Designing a nanobody against an HTH tetR-type domain-containing protein

The target is an HTH tetR-type domain-containing protein: MGRRRAFDEDEVVRAAVELFGGRSYDGVSIDDLVNHLGVHRNSLYKTFGSKRGLYLVALRRHLADDVRPLAETLAAATDAATALRLVTSADLGLLLLAAAERAPADEEVATEVTTALATVDQAIADALGIPIDLAAALTATALGLRLRGDPGGAGAALTRRLDPLD

The starting nanobody, numbered sequentially rather than by an antibody scheme: QVQLQESGGGLVQAGGSLRLSCAASGRTDDINAMGWFRQAPGKEREFVAAVILIVGKTYNADSVKGRFTISRDNAKNTVSLQMNSLKPEDTAVYYCAAMRKIGNPGTGYDYWGQGTQVTVSS

Co-folded model of the target and the binder:
Amino acid sequence: MGRRRAFDEDEVVRAAVELFGGRSYDGVSIDDLVNHLGVHRNSLYKTFGSKRGLYLVALRRHLADDVRPLAETLAAATDAATALRLVTSADLGLLLLAAAERAPADEEVATEVTTALATVDQAIADALGIPIDLAAALTATALGLRLRGDPGGAGAALTRRLDPLD
Amino acid sequence: QVQLQESGGGLVQAGGSLRLSCAASGRTDDINAMGWFRQAPGKEREFVAAVILIVGKTYNADSVKGRFTISRDNAKNTVSLQMNSLKPEDTAVYYCAAMRKIGNPGTGYDYWGQGTQVTVSS
């Protein structure tokens, strides 16, 4: 490779977001990351300390790059149907895997997940002028619909009952 | 699959304007954001502008802020880039791109057009 480039932390973290988001924490080894990026194992450990350390950095990067822009975009939503559609269309794969896989056993991951979801809930509440508990219910519905693979019918039925609440 | 077709490129004098257009066809119900990137000879491709199709929220790179405006026409599955106050430094191939899952507006695009040349002369 060229001399100006040995180890790019940003590239490693982006690749980690991709791999953990696609294969979960337990599904990705440090060897997988070494092979995917062509970097030395010792460099990864020196920079991140552990697989868990890299995972937390990747999770935080995912939240900053994918979840925070969703919260900003939700400010433009004018009704519950639009808000629901924005959340179901967002790149939230690593957040959802973190919530299901790691948060139950890792308090630091649990805190990151809870904070991220609260940020989304607050963005919906602010955009629609609704109570935070109702916004959280919409968030939960959007996440559930993503897991079912049904972004259309159930969501539309629910939002028809909510739209006059503005 | 989604196909993206750019149009509107060409030669223009510095200070002039051009309007680029990008039409999406195929399975366009999978697209949630569209954007423009550009690549000058010998440089890396760089982000120019993007729009979230559902709500019309836009993003612009700092280098074009105030001069370029992205807009959408969802009925025609098109986005446009109005480029004003063009400078020789804006000379590049401009690529339309589309994103399935909404994330960082500067990365994560799944579909790319062939590009259209914009040349700004002194």
């Amino acid at each position: 490779m060229g001399r100006r480039r040995a180890f790019d932390e940003d590239e490693v973290v982006r690749a980690a977001v991709e791999l953990f988001g696609g294969r979960s924490y337990d599904g990705v080894s440090i060897d997988d990351l070494v092979n995917h990026l062509g970097v030395h194992r010792n460099s990864l450990y020196k920079t991140f300390g552990s697989k868990r350390g890299l995972y937390l950095v990747a999770l935080r990067r995912h939240l900053a790059d994918d979840v925070r822009p969703l919260a900003e975009t939700l400010a433009a939503a004018t009704d519950a149907a639009t808000a629901l559609r924005l959340v179901t269309s967002a790149d939230l794969g690593l957040l959802l895997l973190a919530a299901a896989e790691r948060a139950p056993a890792d308090e630091e991951v649990a805190t990151e997940v809870t904070t991220a979801l609260a940020t989304v809930d607050q963005a919906i509440a602010d955009a629609l002028g609704i109570p935070i508990d109702l916004a959280a219910a919409l968030t939960a519905t959007a996440l559930g619909l993503r897991l079912r693979g049904d972004p259309g019918g159930a969501g539309a039925a629910l939002t028809r009952r909510l739209d006059p609440l503005d | 699959q989604v196909q993206l077709q750019e149009s509107g490129g060409g030669l223009v004098q510095a200070g002039g304007s051009l309007r680029l257009s990008c039409a999406a066809s195929g399975r366009t119900d999978d697209i949630n954001a569209m954007g423009w990137f550009r690549q000058a000879p010998g440089k890396e491709r760089e982000f120019v502008a993007a729009v979230i199709l559902i709500v019309g929220k836009t993003y612009n790179a700092d280098s074009v802020k105030g001069r370029f405006t992205i807009s959408r026409d969802n009925a025609k599955n098109t986005v446009s880039l109005q480029m004003n106050s063009l400078k020789p430094e804006d000379t590049a191939v401009y690529y339309c791109a589309a994103m399935r899952k909404i994330g960082n507006p500067g990365t994560g695009y799944d579909y790319w057009g062939q590009g259209t040349q914009v040349t700004v002369s002194s």

All structures and binding effects here are predicted by computer, not measured in a laboratory.

Problem 1. The binder's Y59, in CDR2, hydrogen-bonds to target T73, while G103, in CDR3, grazes target D65, D66 and P69. What do Y59→P and G103→S do?

Solution. The mutant is a far poorer predicted binder than the starting design, which remains the running best. It has no reliable pose, so its contacts are unknown. Proline cannot supply the tyrosine's hydrogen bond and may distort the backbone.

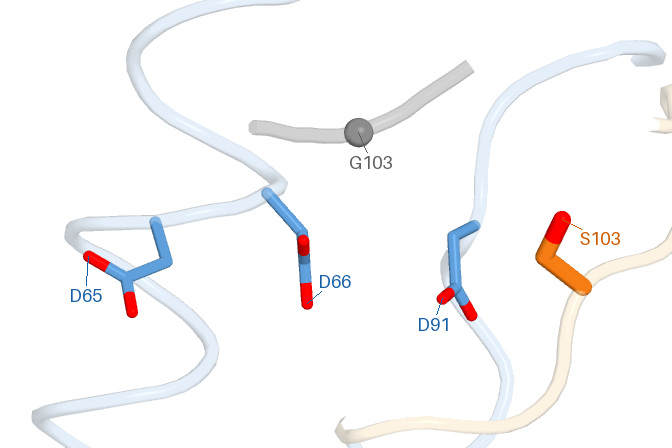
G103→S overlaid on the earlier pose near target D65, D66 and D91, with the old residue gray, the new orange and the target blue. Only one of the repeated predictions is pictured each time, with dashes for its possible hydrogen bonds; the description keeps to bonds found in a majority of the models.

Problem 2. In CDR2, binder I52 rests against target T73. What happens when I52→N accompanies G103→Q, at the glycine beside target D65 and D66?

Solution. Predicted binding is much poorer, with no dependable placement. Polar asparagine may replace isoleucine's nonpolar packing badly, though either edit could be responsible.

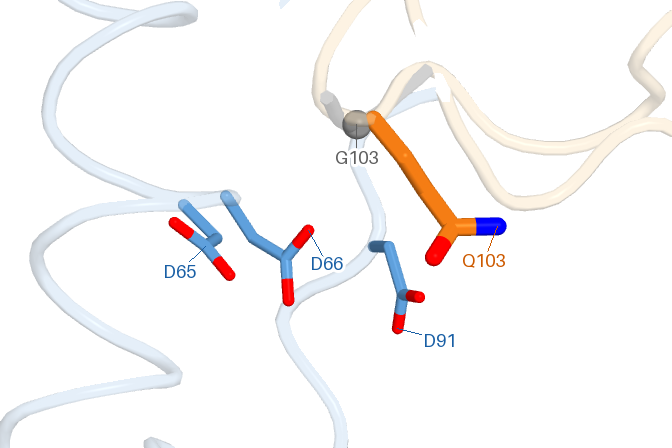
G103→Q overlaid on the earlier pose, with target D65, D66 and D91.

Problem 3. Binder K57 lies against target E72 and T73. Binder I102 touches target S89 and forms backbone hydrogen bonds with S89 and D91. How do K57→Y and I102→R fare?

Solution. They give a far poorer predicted binder whose position is uncertain. Tyrosine removes a positive charge near acidic E72, and a long, charged arginine may disturb the backbone pairing.

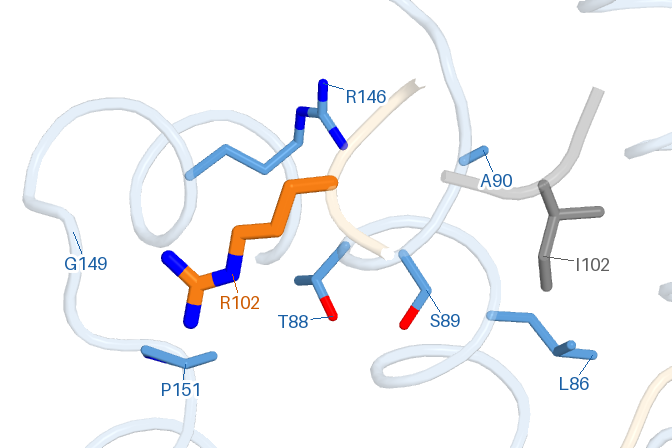
I102→R overlaid on the earlier pose, near target L86, S89 and R146.

Problem 4. Binder K101 contacts target D91 but also sits near the like charge of target R146. What follows from K101→V plus Y59→R, which replaces the tyrosine bonded to target T73?

Solution. This is a much poorer predicted binder, without a trustworthy pose. Any relief from repulsion may be outweighed by losing the lysine beside D91 or the aromatic ring at 59.

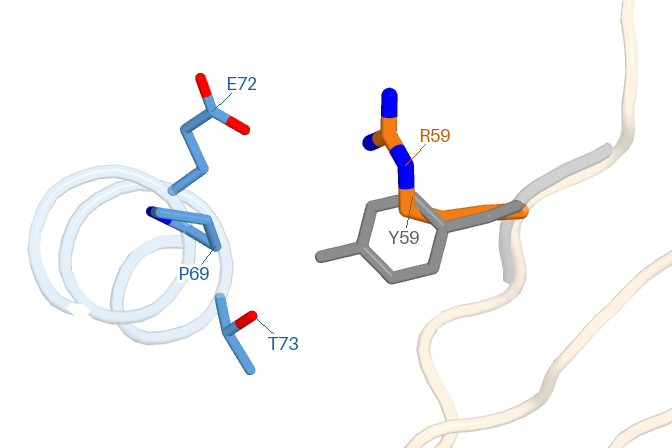
Y59→R overlaid on the earlier pose, with target P69, E72 and T73.

Problem 5. Y59→M and I102→M put methionine at the binder's contacts with target T73 and with S89 and D91, respectively. How does the mutant compare?

Solution. Predicted binding falls sharply, and no clear pose emerges. Methionine is nonpolar but flexible, so side-chain shape may matter at one or both sites.

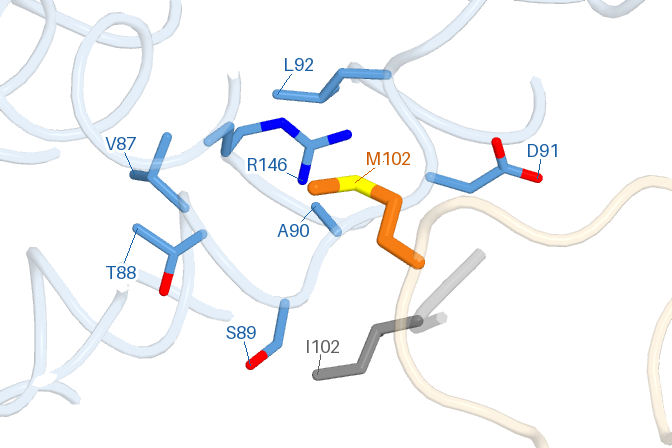
I102→M overlaid on the earlier pose, near target S89, A90 and D91.

Problem 6. Binder R100 only brushes target S89, as G103 does target D65, D66 and P69. What comes of R100→T with G103→Y?

Solution. A far poorer predicted binder results, with no reliable placement. Such faint original contacts do not explain the loss; a change in CDR3's shape or charge might.

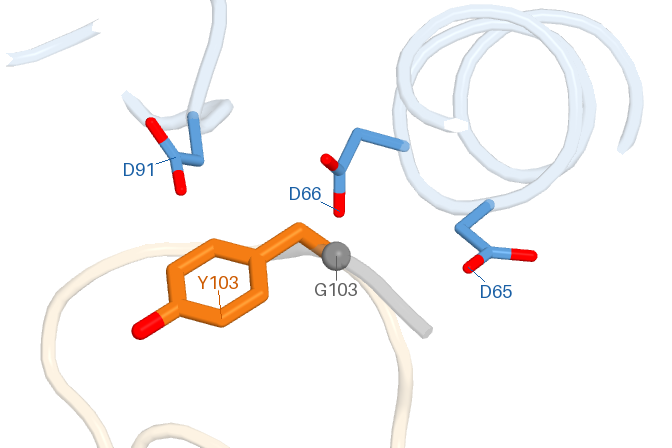
G103→Y with target D65, D66 and D91.

Problem 7. In CDR1, binder N32 touches and hydrogen-bonds to target S89, while binder I52 meets target T73. What is the effect of N32→T and I52→T?

Solution. The pair makes a much poorer predicted binder that cannot be placed with confidence. Threonine may not reach S89 from position 32, and it offers less nonpolar surface at 52.

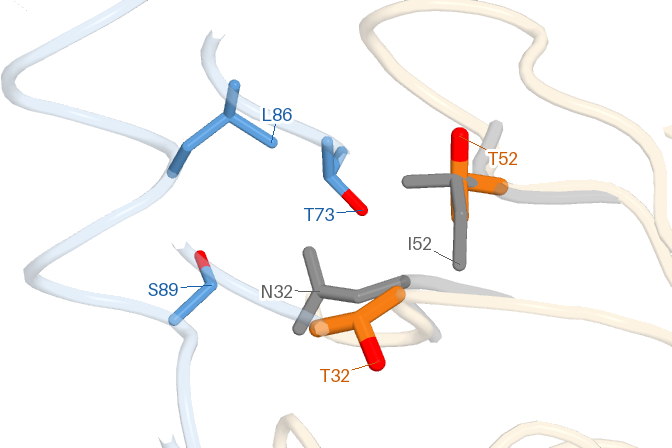
I52→T and N32→T overlaid on the earlier pose, with target T73, L86 and S89.

Problem 8. Binder I102 pairs its backbone with target S89 and D91. Binder N104 does so with target D65 and also rests against it. What about I102→V with N104→T?

Solution. The mutant is a poorer predicted binder, though the drop is less severe than the earlier ones. Its pose is unresolved. Backbone bonds depend on loop geometry, which threonine's branching near the main chain might alter.

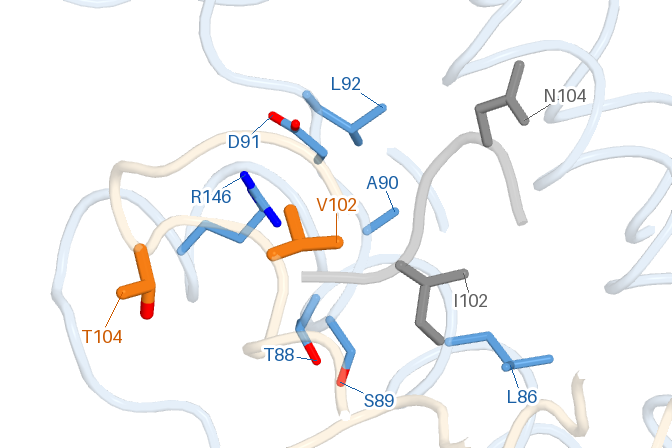
I102→V and N104→T overlaid on the earlier pose, with target L86, S89 and D91.

Problem 9. Binder V55 sits against target A76 and L86, and G103 lies by target D65 and D66. Where do V55→N and G103→K lead?

Solution. They lead to a far poorer predicted binder, with no settled pose. Lysine seems compatible with nearby acids, so suspicion falls on placing polar asparagine against a nonpolar patch, although the edits are not separated.

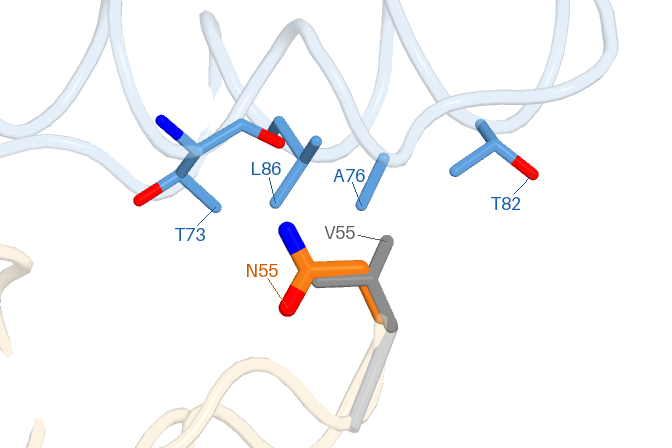
V55→N overlaid on the earlier pose, near target A76, T82 and L86.

Problem 10. Y59→T shortens the binder side chain bonded to target T73, and G103→A adds a methyl near target D65 and D66. What is the outcome?

Solution. Predicted binding is much poorer and the placement unreliable. Threonine keeps a hydroxyl but probably cannot reproduce tyrosine's reach or broad surface.

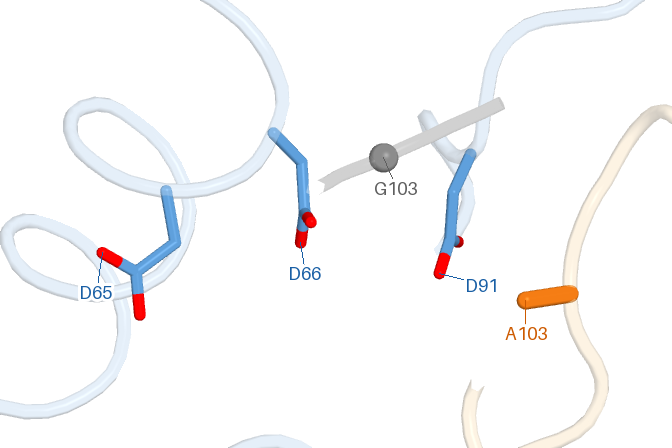
G103→A overlaid on the earlier pose, with target D65, D66 and D91.

Problem 11. At the same binder sites, facing target T73 and the D65–D66 pair, what do Y59→R and G103→I produce?

Solution. They produce a far poorer predicted binder, lacking a credible pose. Both mutants containing R59 fare badly, suggesting that arginine is a poor substitute for the ring, but each carries a second edit.

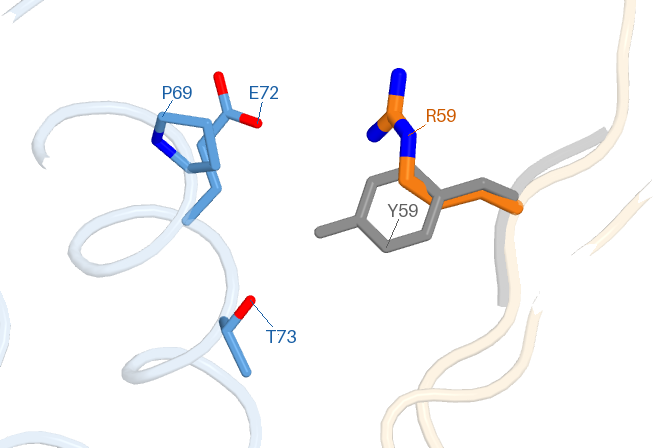
Y59→R overlaid on the earlier pose, with target P69, E72 and T73.

Problem 12. Binder K101 touches target D91 near R146, and I102 pairs with the backbone of target S89 and D91. How do K101→R and I102→V perform?

Solution. Predicted binding is about unchanged, so the starting design stays the running best. R101 only skims target D66, S89 and D91. V102 contacts target T73, L86 and S89, keeping the backbone bond to S89 but not D91. Binder N32 gains a hydrogen bond to target R85, while V55 loses target L86. These changes may cancel. Valine's acceptability here hints that N104→T was the liability in Problem 8.

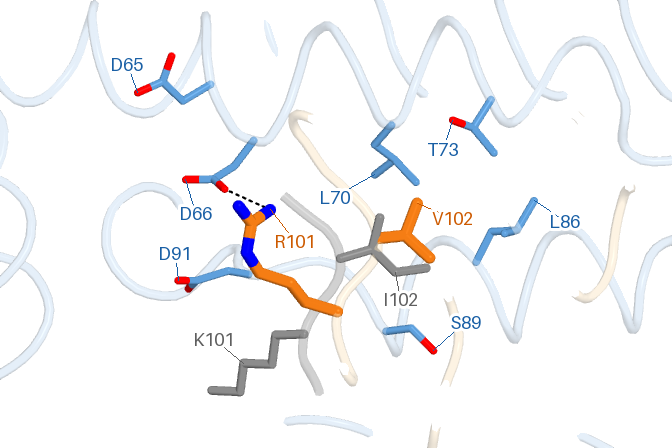
I102→V and K101→R with target D66, T73, L86, S89 and D91.

Problem 13. Binder I52 contacts target T73, and N104 touches and backbone-bonds to target D65. What happens with I52→L and N104→R?

Solution. The result is a much poorer predicted binder with no dependable pose. Leucine's different branching may spoil the fit, or arginine may crowd the loop despite a charge that complements D65.

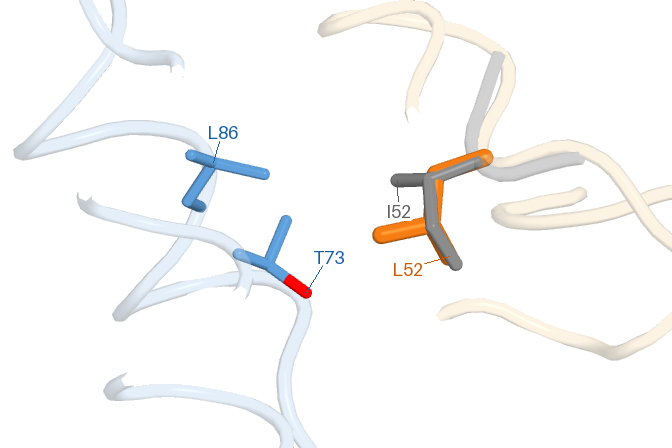
I52→L overlaid on the earlier pose, with target T73 and L86.

Problem 14. Y59→E replaces the binder's hydrogen-bond partner for target T73, and G103→Y adds a ring near target D65 and D66. How does this mutant do?

Solution. It is a far poorer predicted binder, and its contacts cannot be assigned. Glutamate lacks the aromatic surface and may be repelled by target E72, while Y103 could also contribute.

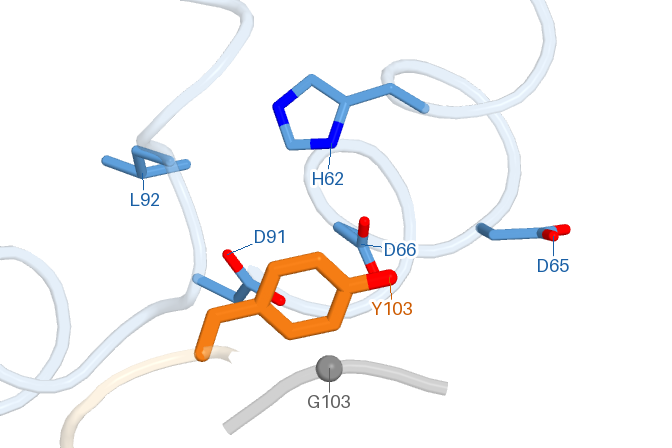
G103→Y overlaid on the earlier pose, near target D65, D66 and D91.

Problem 15. Binder G103 lightly contacts target D65, D66 and P69, while G108, also in CDR3, has no consistent target partner. What do G103→R and G108→R bring?

Solution. They bring a better predicted binder, which becomes the running best. R103 lies against target D91 and forms a salt bridge with it, and R108 forms another with target E18. Matching these acids probably helps, though neither edit can claim the gain alone. Position 103 evidently need not be glycine, so earlier losses involving it may owe much to the accompanying edits.

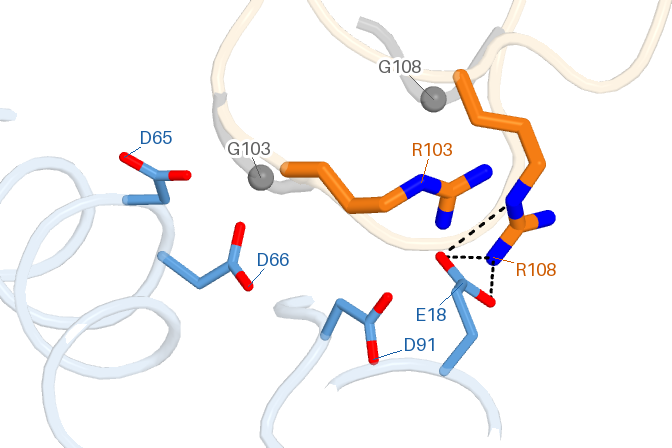
G103→R and G108→R with target E18, D65, D66 and D91.

Problem 16. In the running best, binder N32 rests on target S89. Binder N104 touches target D65, and its backbone hydrogen-bonds to D65 and D66. What follows from N32→Q and N104→G?

Solution. Predicted binding improves, and both edits join the running best. Q32 touches and hydrogen-bonds to S89, while G104 keeps both backbone bonds. Binder Y59 gains a hydrogen bond to the backbone of target P69, and I102 gains packing against target L86 and A90. Glutamine's reach, glycine's flexibility or both may let the loops settle closer.

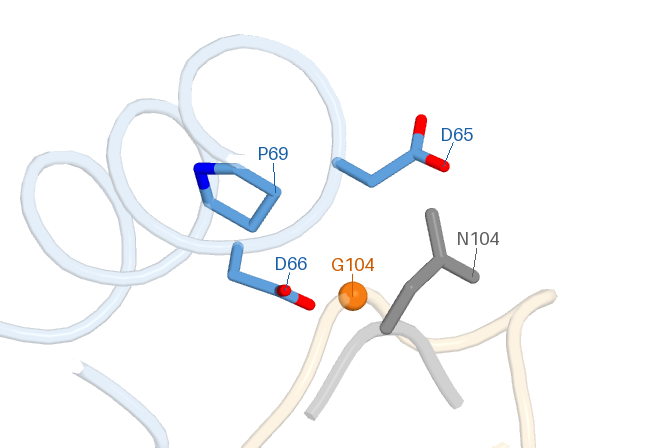
N104→G with target D65, D66 and P69.

Problem 17. Binder Y59 now hydrogen-bonds to target P69 and T73, G106 has no lasting target contact, and T107 leans on target D65. How do Y59→F, G106→R and T107→S fare?

Solution. This mutant is a better predicted binder and the new running best. F59 gives up both hydrogen bonds and packs against P69, S107 hydrogen-bonds to target D66, and binder K57 regains contact with target E72. R106 finds no steady partner. Unlike the other replacements at 59, phenylalanine keeps an aromatic ring, suggesting that the ring matters more than the hydroxyl. The three edits' contributions remain unseparated.

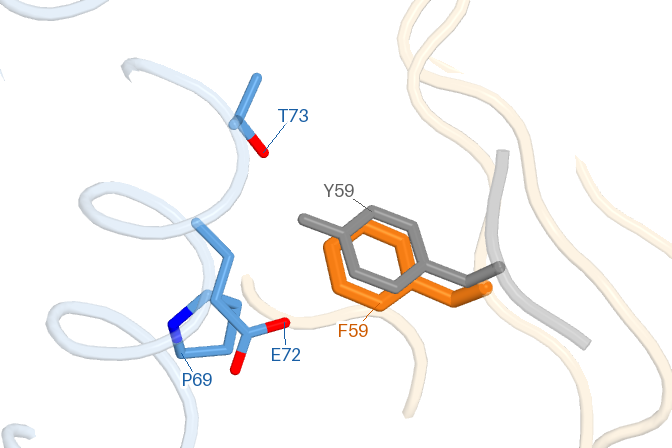
Y59→F with target P69, E72 and T73.

Problem 18. Binder S107 hydrogen-bonds to target D66, and R108 forms a salt bridge with target E18. What do S107→A and R108→Y do?

Solution. They make a poorer predicted binder, so the running best stands. A107 hardly reaches D66, and Y108 has no stable target contact. Losing one or both polar links to the target's acids probably explains the decline.

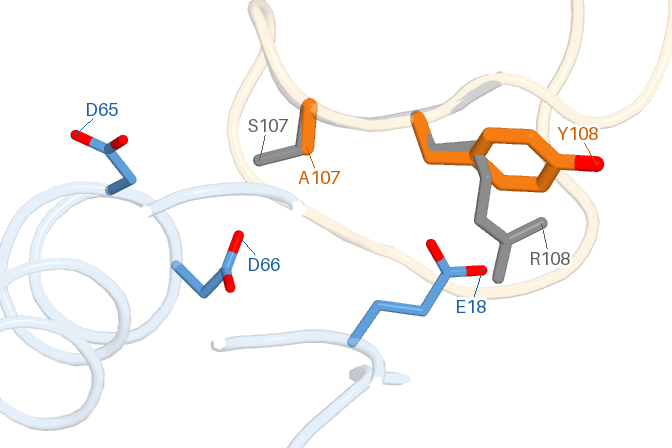
S107→A and R108→Y with target E18, D65 and D66.

The overall best is the mutant from Problem 17, a far better predicted binder than the start, with a confidently modelled interface. It carries N32→Q, Y59→F, G103→R, N104→G, G106→R, T107→S and G108→R.

Its sequence is: QVQLQESGGGLVQAGGSLRLSCAASGRTDDIQAMGWFRQAPGKEREFVAAVILIVGKTFNADSVKGRFTISRDNAKNTVSLQMNSLKPEDTAVYYCAAMRKIRGPRSRYDYWGQGTQVTVSS

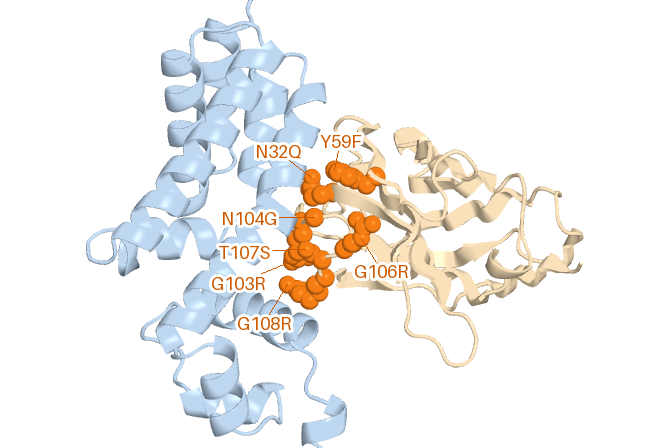
The final complex, with the target pale blue, the binder pale orange and side chains that differ from the start as orange spheres.

Against this target, the predictions favor a CDR2 that lays nonpolar side chains on helical residues: binder I52 on target T73, I54 on R85 and L86, V55 on A76 and L86, and an aromatic ring at 59 on P69. Binder K57 adds a positive side chain beside target E72. In CDR1, glutamine at 32 rests on target S89, although its hydrogen bond does not persist in the final model.

In CDR3, they favor backbone pairing together with partners for the target's acids. A branched nonpolar residue at 102 packs by target L86 and S89, with isoleucine retaining backbone bonds to both S89 and D91. Glycine at 104 bonds through its backbone to target D65 and D66, serine at 107 offers D66 a hydrogen bond, and arginines at 103 and 108 meet target D91 and E18.

The predictions disfavor polar replacements at binder positions 52 and 55, nonaromatic residues at 59, long side chains at 102, and removing the polar contacts at 107 and 108 together. Because every mutant combines edits, each single-position preference is an inference.